Designing an antibody Fv against a HicA family toxin

The target is a type II toxin-antitoxin system HicA family toxin from Microcystis aeruginosa: MHECLSNQEINFARLLNAFEKAGFRITRQRKHITMTNGEQTITIPRANPVNAYTMAGIVKEAGLTIEEFLELL

The starting antibody Fv is: VH: EVQLQESGPGLVKPSQSLSLTCTVTGYSITSEDYWNWLRQLPGNKLEWMGYISFAGDTNYNPSLKRRISITRDTSKNQFFLQLNSVTTEDTATYYCARNQADRIGDFDYWGQGTSVTVSS VL: DIQMTQTTSSLSASLGDRVTISCRASQDIDNYLNWYQQKPDGTVKLLIYYASNLQSGVPSRFSGSGSGTDYSLTISNLDQDDIATYFCQQSAILPYTFGGGTKLEIK

Computed backbone of the complex, before any changes:
């Protein structure tokens, strides 16, 4: 359980940009937004703000710790 | 209200670099949006060239990726296009445009366009 | 890349008419389809986004429809200000791509 994120909601634009700073690029959009860094692919739901549990899962899929992700905000 | 305006030389010689400036007023380019370059080639061929995000990250059309560079100067609220090794096929009207982060690919504000001719 | 096709390159109509401009994508773009108006002086304005949503400040006589690969822009009660070239554009898959445009002339 990622308690640092459980009480926070994140603006959708800030979330996209945090992943861009981590080297991910948008490749397509549908119901979700797909990004890749060439090794890993993540999908981000179209919600504003983004649910904390969902966000923690995406951060882990991106190969980041929560601490690393928070530094990109 | 957000306004964008392109500027730069209207004539560039083949093999040189094309350099353009987009000046943004009424909104900070570091806020939350994406800052795009597009061009209209002869025959109404509109082409998305790439963007620089509010955080300074870039994404380029693969067709141009070896020749294009998009940069910015946040203190002047400007972003820049550099296109290297131009040929006559790069003759076009060049536009800068914005999209909001939650409106991916929806170019809601455009500059007026600037004509660039690549010729000897 | 997704190819966007507007088979009608020019259209002529009268004031007050209703016209429909078509756009086809080479694959399903799930309504991530925009319409732009380019005036003769070169200025560009977003009209419709996400296939059918009217951009703020755009007259309600503009409307968009379609799904999948087939999309349309309808302009009702044609006005002299509607003399322009109209472009569709997909935003589903990068790079974003545009149709070849449909030039509207008013008799």
């Amino acid at each position: 359980m990622h308690e640092c994120l459980s009480n926070q909601e994140i603006n959708f634009a800030r979330l996209l940009n945090a992943f861009e700073k981590a080297g991910f690029r948008i490749t397509r959009q549908r119901k979700h937004i797909t990004m890749t860094n060439g090794e890993q692919t993540i999908t981000i739901p179209r919600a504003n703000p983004v649910n904390a549990y969902t966000m923690a899962g995406i951060v882990k899929e991106a190969g980041l710790t929560i601490e690393e992700f928070l530094e990109l905000l | 209200e957000v306004q964008l305006q392109e500027s730069g030389p209207g004539l560039v010689k083949p093999s040189q670099s094309l350099s353009l400036t987009c000046t943004v007023t009424g909104y900070s380019i570091t806020s939350e949006d994406y800052w795009n370059w597009l061009r209209q080639l002869p025959g109404n061929k509109l082409e998305w060239m790439g963007y620089i995000s509010f955080a300074g990250d870039t994404n380029y059309n693969p067709s141009l990726k070896r020749r294009i560079s998009i940069t910015r100067d946040t203190s002047k609220n400007q972003f820049f296009l550099q296109l290297n090794s131009v040929t006559t096929e790069d003759t076009a009207t060049y536009y800068c445009a914005r999209n909001q982060a939650d409106r991916i690919g929806d170019f809601d504000y455009w500059g007026q366009g600037t004509s660039v001719t690549v010729s000897s | 890349d997704i190819q966007m096709t507007q088979t009608t390159s020019s259209l002529s109509a009268s004031l007050g008419d209703r016209v429909t401009i078509s756009c086809r994508a080479s694959q399903d773009i799930d309504n991530y389809l925009n319409w732009y108006q380019q005036k003769p002086d070169g200025t560009v304005k977003l009209l419709i986004y996400y296939a059918s949503n009217l951009q703020s400040g755009v007259p309600s006589r503009f409307s968009g429809s379609g799904s999948g690969t087939d999309y349309s822009l309808t302009i009702s009660n044609l006005d002299q200000d509607d003399i322009a070239t109209y472009f569709c554009q997909q935003s589903a898959i990068l790079p974003y791509t545009f149709g070849g445009g449909t030039k509207l002339e008013i008799k």

The site spans a helical face including F12, L16, N17, E20 and K21, strand residues R25 to Q29 and I33, and loop residues R30, K31 and R46. Numbering is sequential along each chain, and antibody residues are marked heavy-chain or light-chain. All structures and outcomes here are computed, with no experiment behind them. Each design is compared with the template, the best design so far.

If the light-chain A92S variant were made, would it lose grip on the target? No, its predicted grip tightens. Serine keeps alanine's backbone pairing with target Q29 and adds a hydrogen bond to that residue's backbone, which probably explains the gain. This becomes the template.

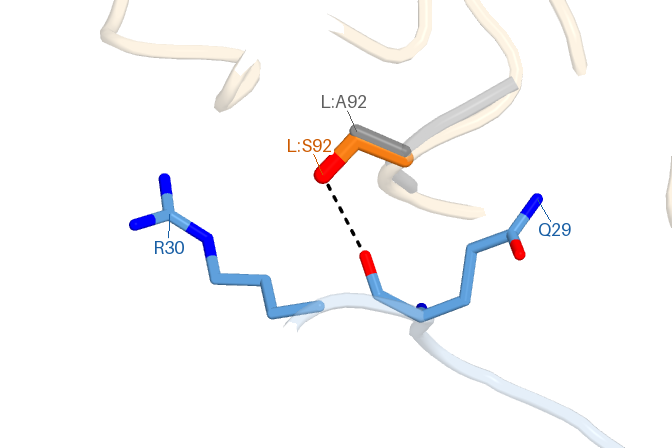
Light-chain A92S near target Q29 and R30, with the old side chain gray, the new one orange and target residues blue. In every panel, a dashed line is a polar contact in that particular model; the discussion ignores those that don't recur across predictions.

Would light-chain S91T be expected to raise or lower binding? Neither; it likely stays about the same. Threonine retains a hydroxyl and both hydrogen bonds to target Q29, so its extra methyl seems tolerated. The template keeps serine.

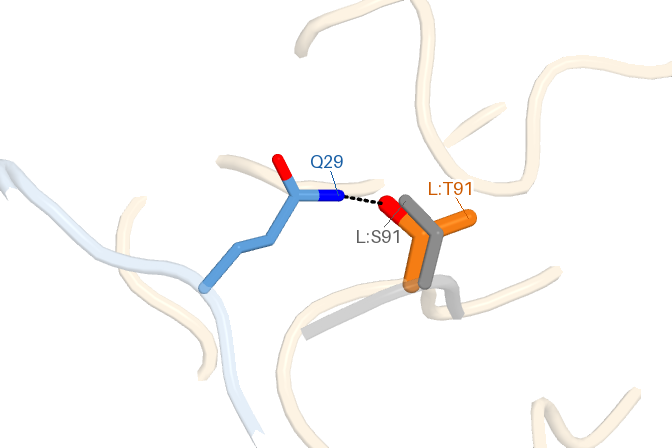
Light-chain S91T beside target Q29.

If we introduce heavy-chain D57I + light-chain Y32W, should the binder improve? Yes, improvement is expected. Isoleucine still lies against target E20 and K21 but removes a negative charge next to E20. Tryptophan covers target Q29 and R30 and reaches R46, though this model lacks tyrosine's hydrogen bond to the R30 backbone. Less repulsion, a broader ring or both could be responsible. Both mutations carry forward.

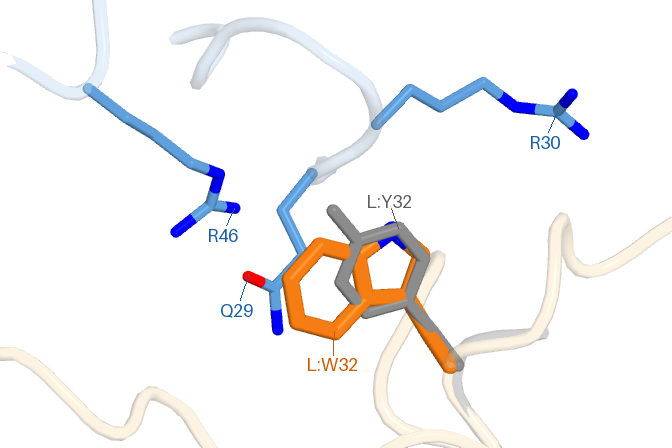
Light-chain Y32W among target Q29, R30 and R46.

Suppose someone swaps in heavy-chain D102E. Is that an upgrade? No, the prediction is more of a wash. Either acid rests against target F12, and the extra length finds no new partner. The template stands.

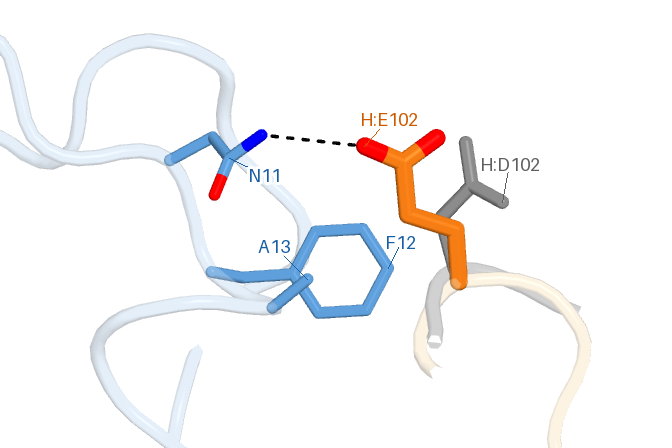
Heavy-chain D102E near target N11, F12 and A13.

Would trading the template for the heavy-chain A55S design improve our hit? Yes, it is a predicted improvement. Alanine only grazes target N17 and K21, whereas serine hydrogen-bonds to N17. A small hydroxyl apparently suits that amide, and it joins the template.

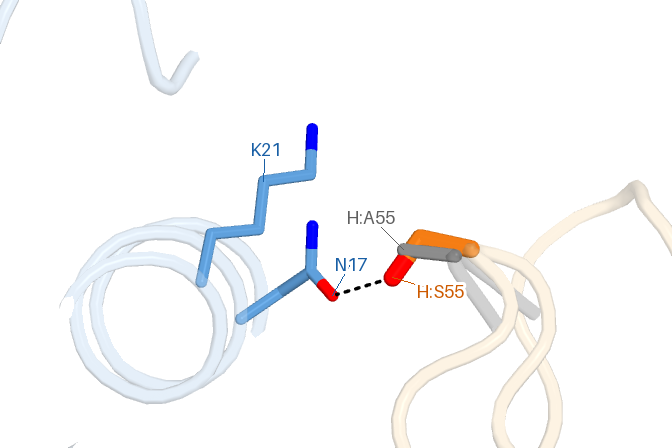
Heavy-chain A55S beside target N17 and K21.

Would a design with heavy-chain I57T + N59V lose grip? Yes, its modelled grip loosens. Valine still meets target R25, while threonine exchanges packing against target E20 and K21 for a hydrogen bond to E20. Heavy-chain S53 also bonds to E20, but heavy-chain Y34 and Y51 stop doing so. That may be a poor trade, though neither mutation can be blamed alone.

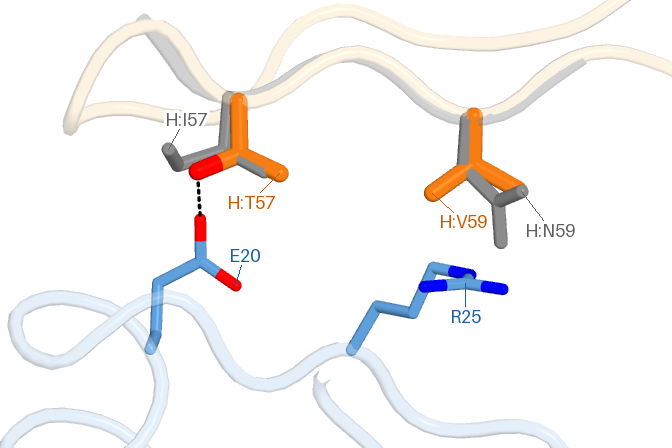
Heavy-chain I57T + N59V near target E20 and R25, with the old binder laid onto the new pose.

Relative to the template, should heavy-chain N59Y raise or lower binding? Lower it, according to the prediction. Tyrosine touches target R25 as asparagine does, but the backbone hydrogen bond from heavy-chain T58 to R25 disappears, as does the contact of heavy-chain I104 with target L16. The ring may unsettle the fit.

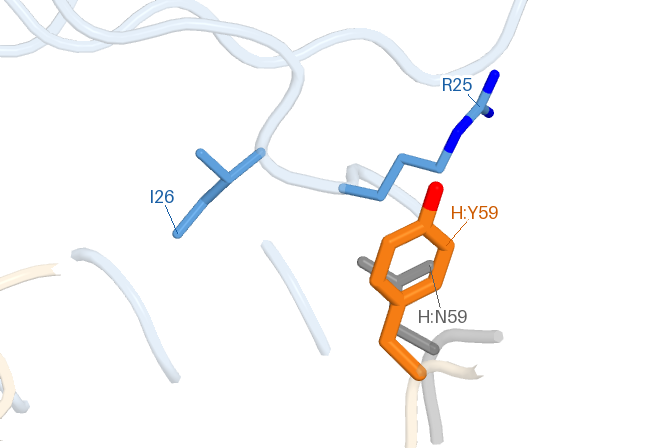
Heavy-chain N59Y beside target R25 and I26.

Should we expect an improvement from heavy-chain N59W? No, expect a decline. Contact with target R25 persists, and heavy-chain I104 again leaves target L16. Both aromatic designs gain contacts elsewhere, with target N11 and A13, suggesting that bulk here nudges the heavy chain into a less useful seating.

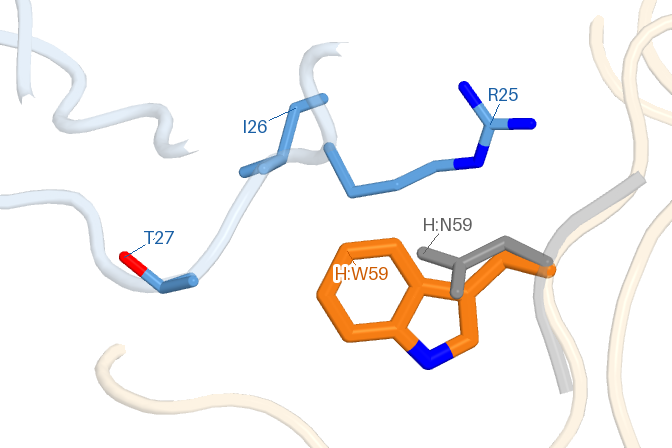
Heavy-chain N59W beside target R25, I26 and T27.

Suppose we try heavy-chain T58D. Would that upgrade binding? No, computed binding is about level. Aspartate keeps the backbone hydrogen bond to target R25 and adds a salt bridge, whose benefit may be offset by the cost of stripping water from the charges. Threonine stays.

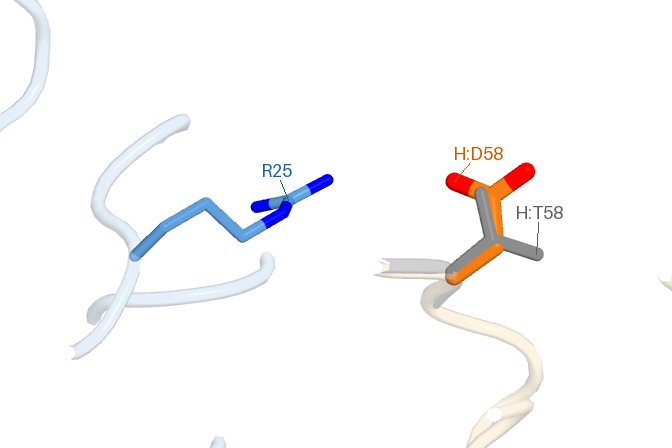
Heavy-chain T58D beside target R25.

Would switching to light-chain S91D improve our hit? No, it is a large predicted setback. Serine hydrogen-bonds to target Q29, but the aspartate design cannot be placed reliably, so there are no new contacts to interpret. A charge may be hard to accommodate here.

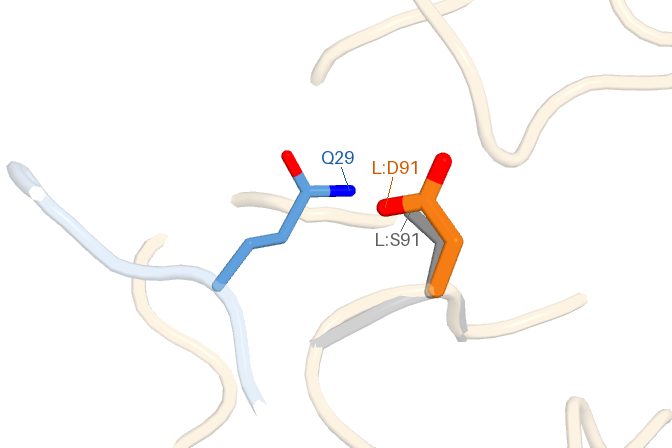
Light-chain S91D near target Q29, with the variant laid onto the earlier design's pose.

If we make heavy-chain F54I + light-chain D30M, does the grip slip? Yes, it is predicted to loosen. The new side chains still touch target N17 and R30, respectively, but light-chain W32 no longer lies against R30. Losing an acid near that arginine may matter, as may losing the phenyl ring; this design cannot separate them.

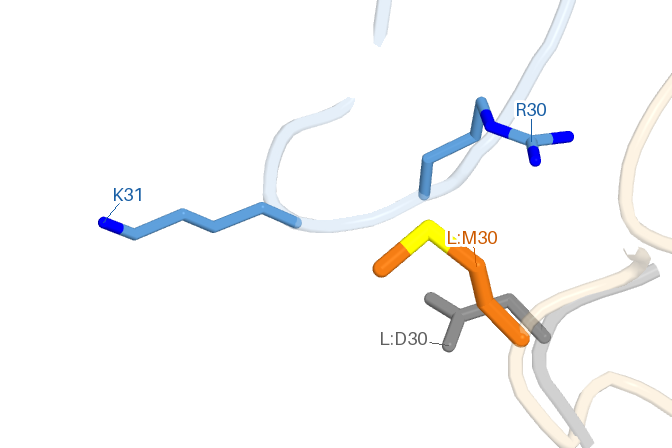
Light-chain D30M near target R30 and K31.

Would light-chain L94I raise or lower expected binding? Lower it, most likely. Both isomers contact target I26 and pair with the backbone of target T27, so the contacts do not explain the decline.

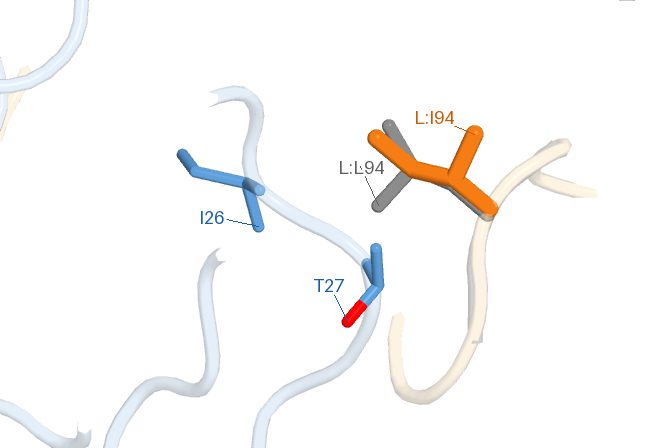
Light-chain L94I beside target I26 and T27.

If we introduce heavy-chain Y51F + light-chain S91D, should the binder improve? No, expect a steep decline. Phenylalanine lacks the hydroxyl that bonds to target E20. The pose shifts, and aspartate forms a salt bridge with target R46 in place of serine's side-chain bond to Q29. Since light-chain S91D fares very poorly alone, the cost of the phenylalanine is uncertain.

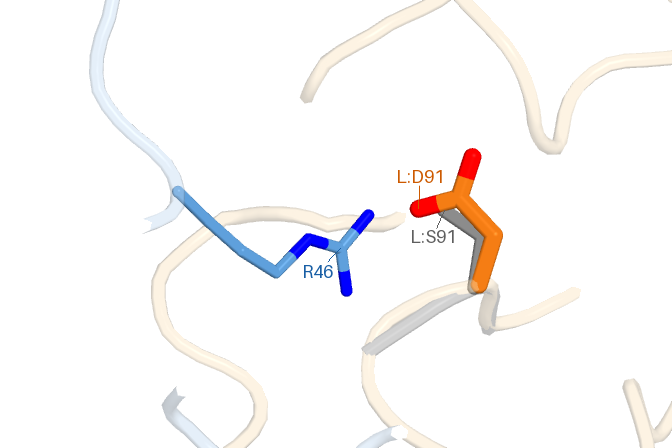
Light-chain S91D near target R46, with the old binder laid onto the new pose.

Suppose light-chain S91G goes in. Is that an upgrade? No, it is a large predicted downgrade. Glycine keeps the backbone hydrogen bond to target Q29 but loses the side-chain one. With threonine tolerated and aspartate not, a neutral hydroxyl appears to be what counts.

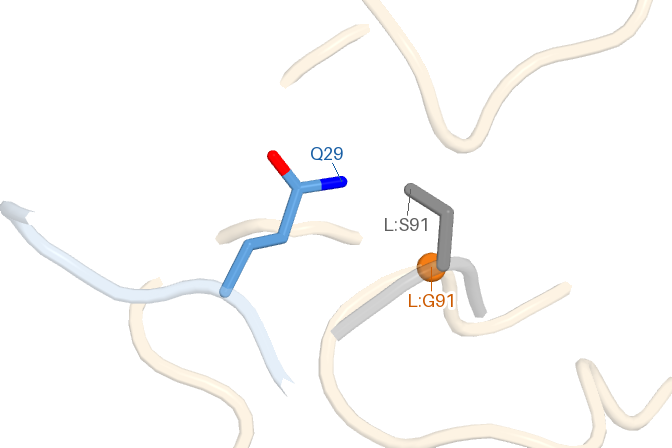
Light-chain S91G beside target Q29.

Would the heavy-chain I57G design make a better hit? No, it is a modelled setback. Glycine merely brushes target E20, where isoleucine covers E20 and K21, and heavy-chain Y34 loses its hydrogen bond to E20. Being uncharged seems insufficient here; the side chain's bulk probably helps too.

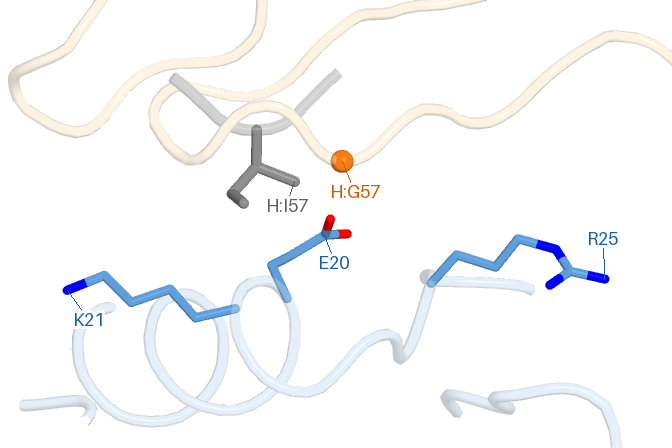
Heavy-chain I57G near target E20, K21 and R25.

Would heavy-chain I104V + light-chain L94E cost the binder its grip? Yes, the predicted grip loosens sharply. Isoleucine reaches target L16, I26, Q29 and I33, while the shorter valine packs only against I26. Glutamate gives up leucine's contact with I26. Both positions keep their backbone hydrogen bonds, pointing to lost nonpolar packing, although bonds to target E20 and N17 also change and neither mutation is isolated.

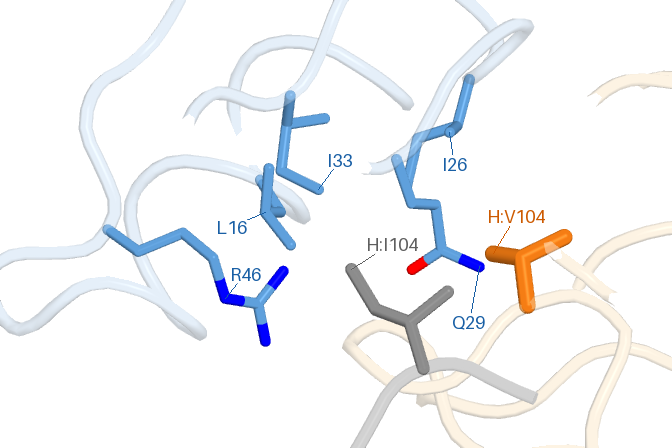
Heavy-chain I104V among target L16, I26, Q29, I33 and R46.

Is light-chain W32D expected to raise or lower binding? Lower it, and by a lot. In the template, tryptophan spreads across target Q29, R30 and R46 and bonds to the R30 backbone. Aspartate hardly reaches Q29 and R30, and light-chain S91 loses its side-chain bond to Q29. Opposite charge seems no substitute for a broad ring beside these arginines.

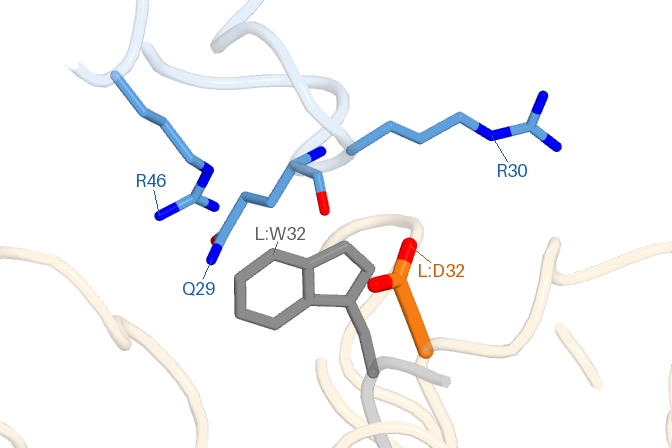
Light-chain W32D among target Q29, R30 and R46.

Should heavy-chain I104Q improve the binder? No, expect a large decline. No dependable pose emerges for this design. Isoleucine nestles against target L16, I26 and I33, and a polar amide plausibly suits that oily patch poorly.

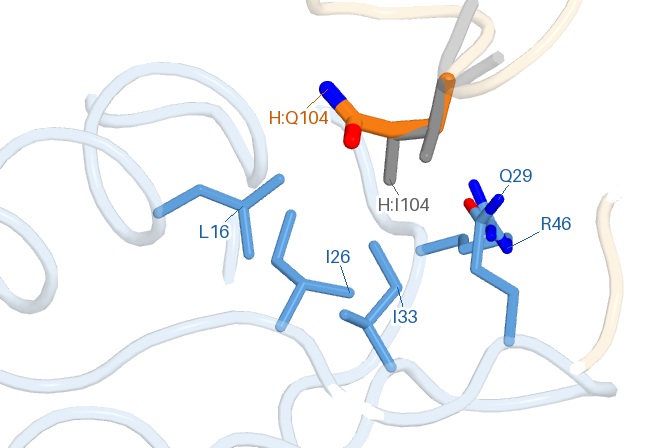
Heavy-chain I104Q among target L16, I26, Q29, I33 and R46.

The best design overall carries heavy-chain A55S + D57I and light-chain Y32W + A92S. Its interface is confidently modelled, and it is predicted to bind far better than the start: VH: EVQLQESGPGLVKPSQSLSLTCTVTGYSITSEDYWNWLRQLPGNKLEWMGYISFSGITNYNPSLKRRISITRDTSKNQFFLQLNSVTTEDTATYYCARNQADRIGDFDYWGQGTSVTVSS VL: DIQMTQTTSSLSASLGDRVTISCRASQDIDNWLNWYQQKPDGTVKLLIYYASNLQSGVPSRFSGSGSGTDYSLTISNLDQDDIATYFCQQSSILPYTFGGGTKLEIK

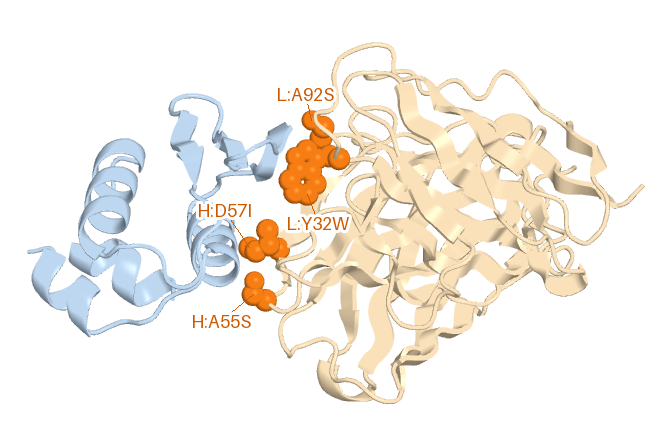
The whole final complex, with the target pale blue, the binder pale orange and side chains that differ from the start as orange spheres.

What, then, does this target want? Around target Q29 and R30, the predictions favor small hydroxyl side chains at light-chain 91 and 92 and a broad aromatic at light-chain 32. On the nonpolar patch around target I26, they favor isoleucine at heavy-chain 104 and leucine at light-chain 94. Along the helix, they favor serine at heavy-chain 55 for target N17, a sizeable nonpolar residue at heavy-chain 57, and keeping heavy-chain Y34 and Y51 bonded to target E20.

The predictions argue against aromatic rings at heavy-chain 59, glycine at heavy-chain 57 or light-chain 91, and glutamine at heavy-chain 104. They also give no reward for adding acids just because the site is rich in arginine: aspartate makes little difference at heavy-chain 58 and is very costly at light-chain 32 and 91.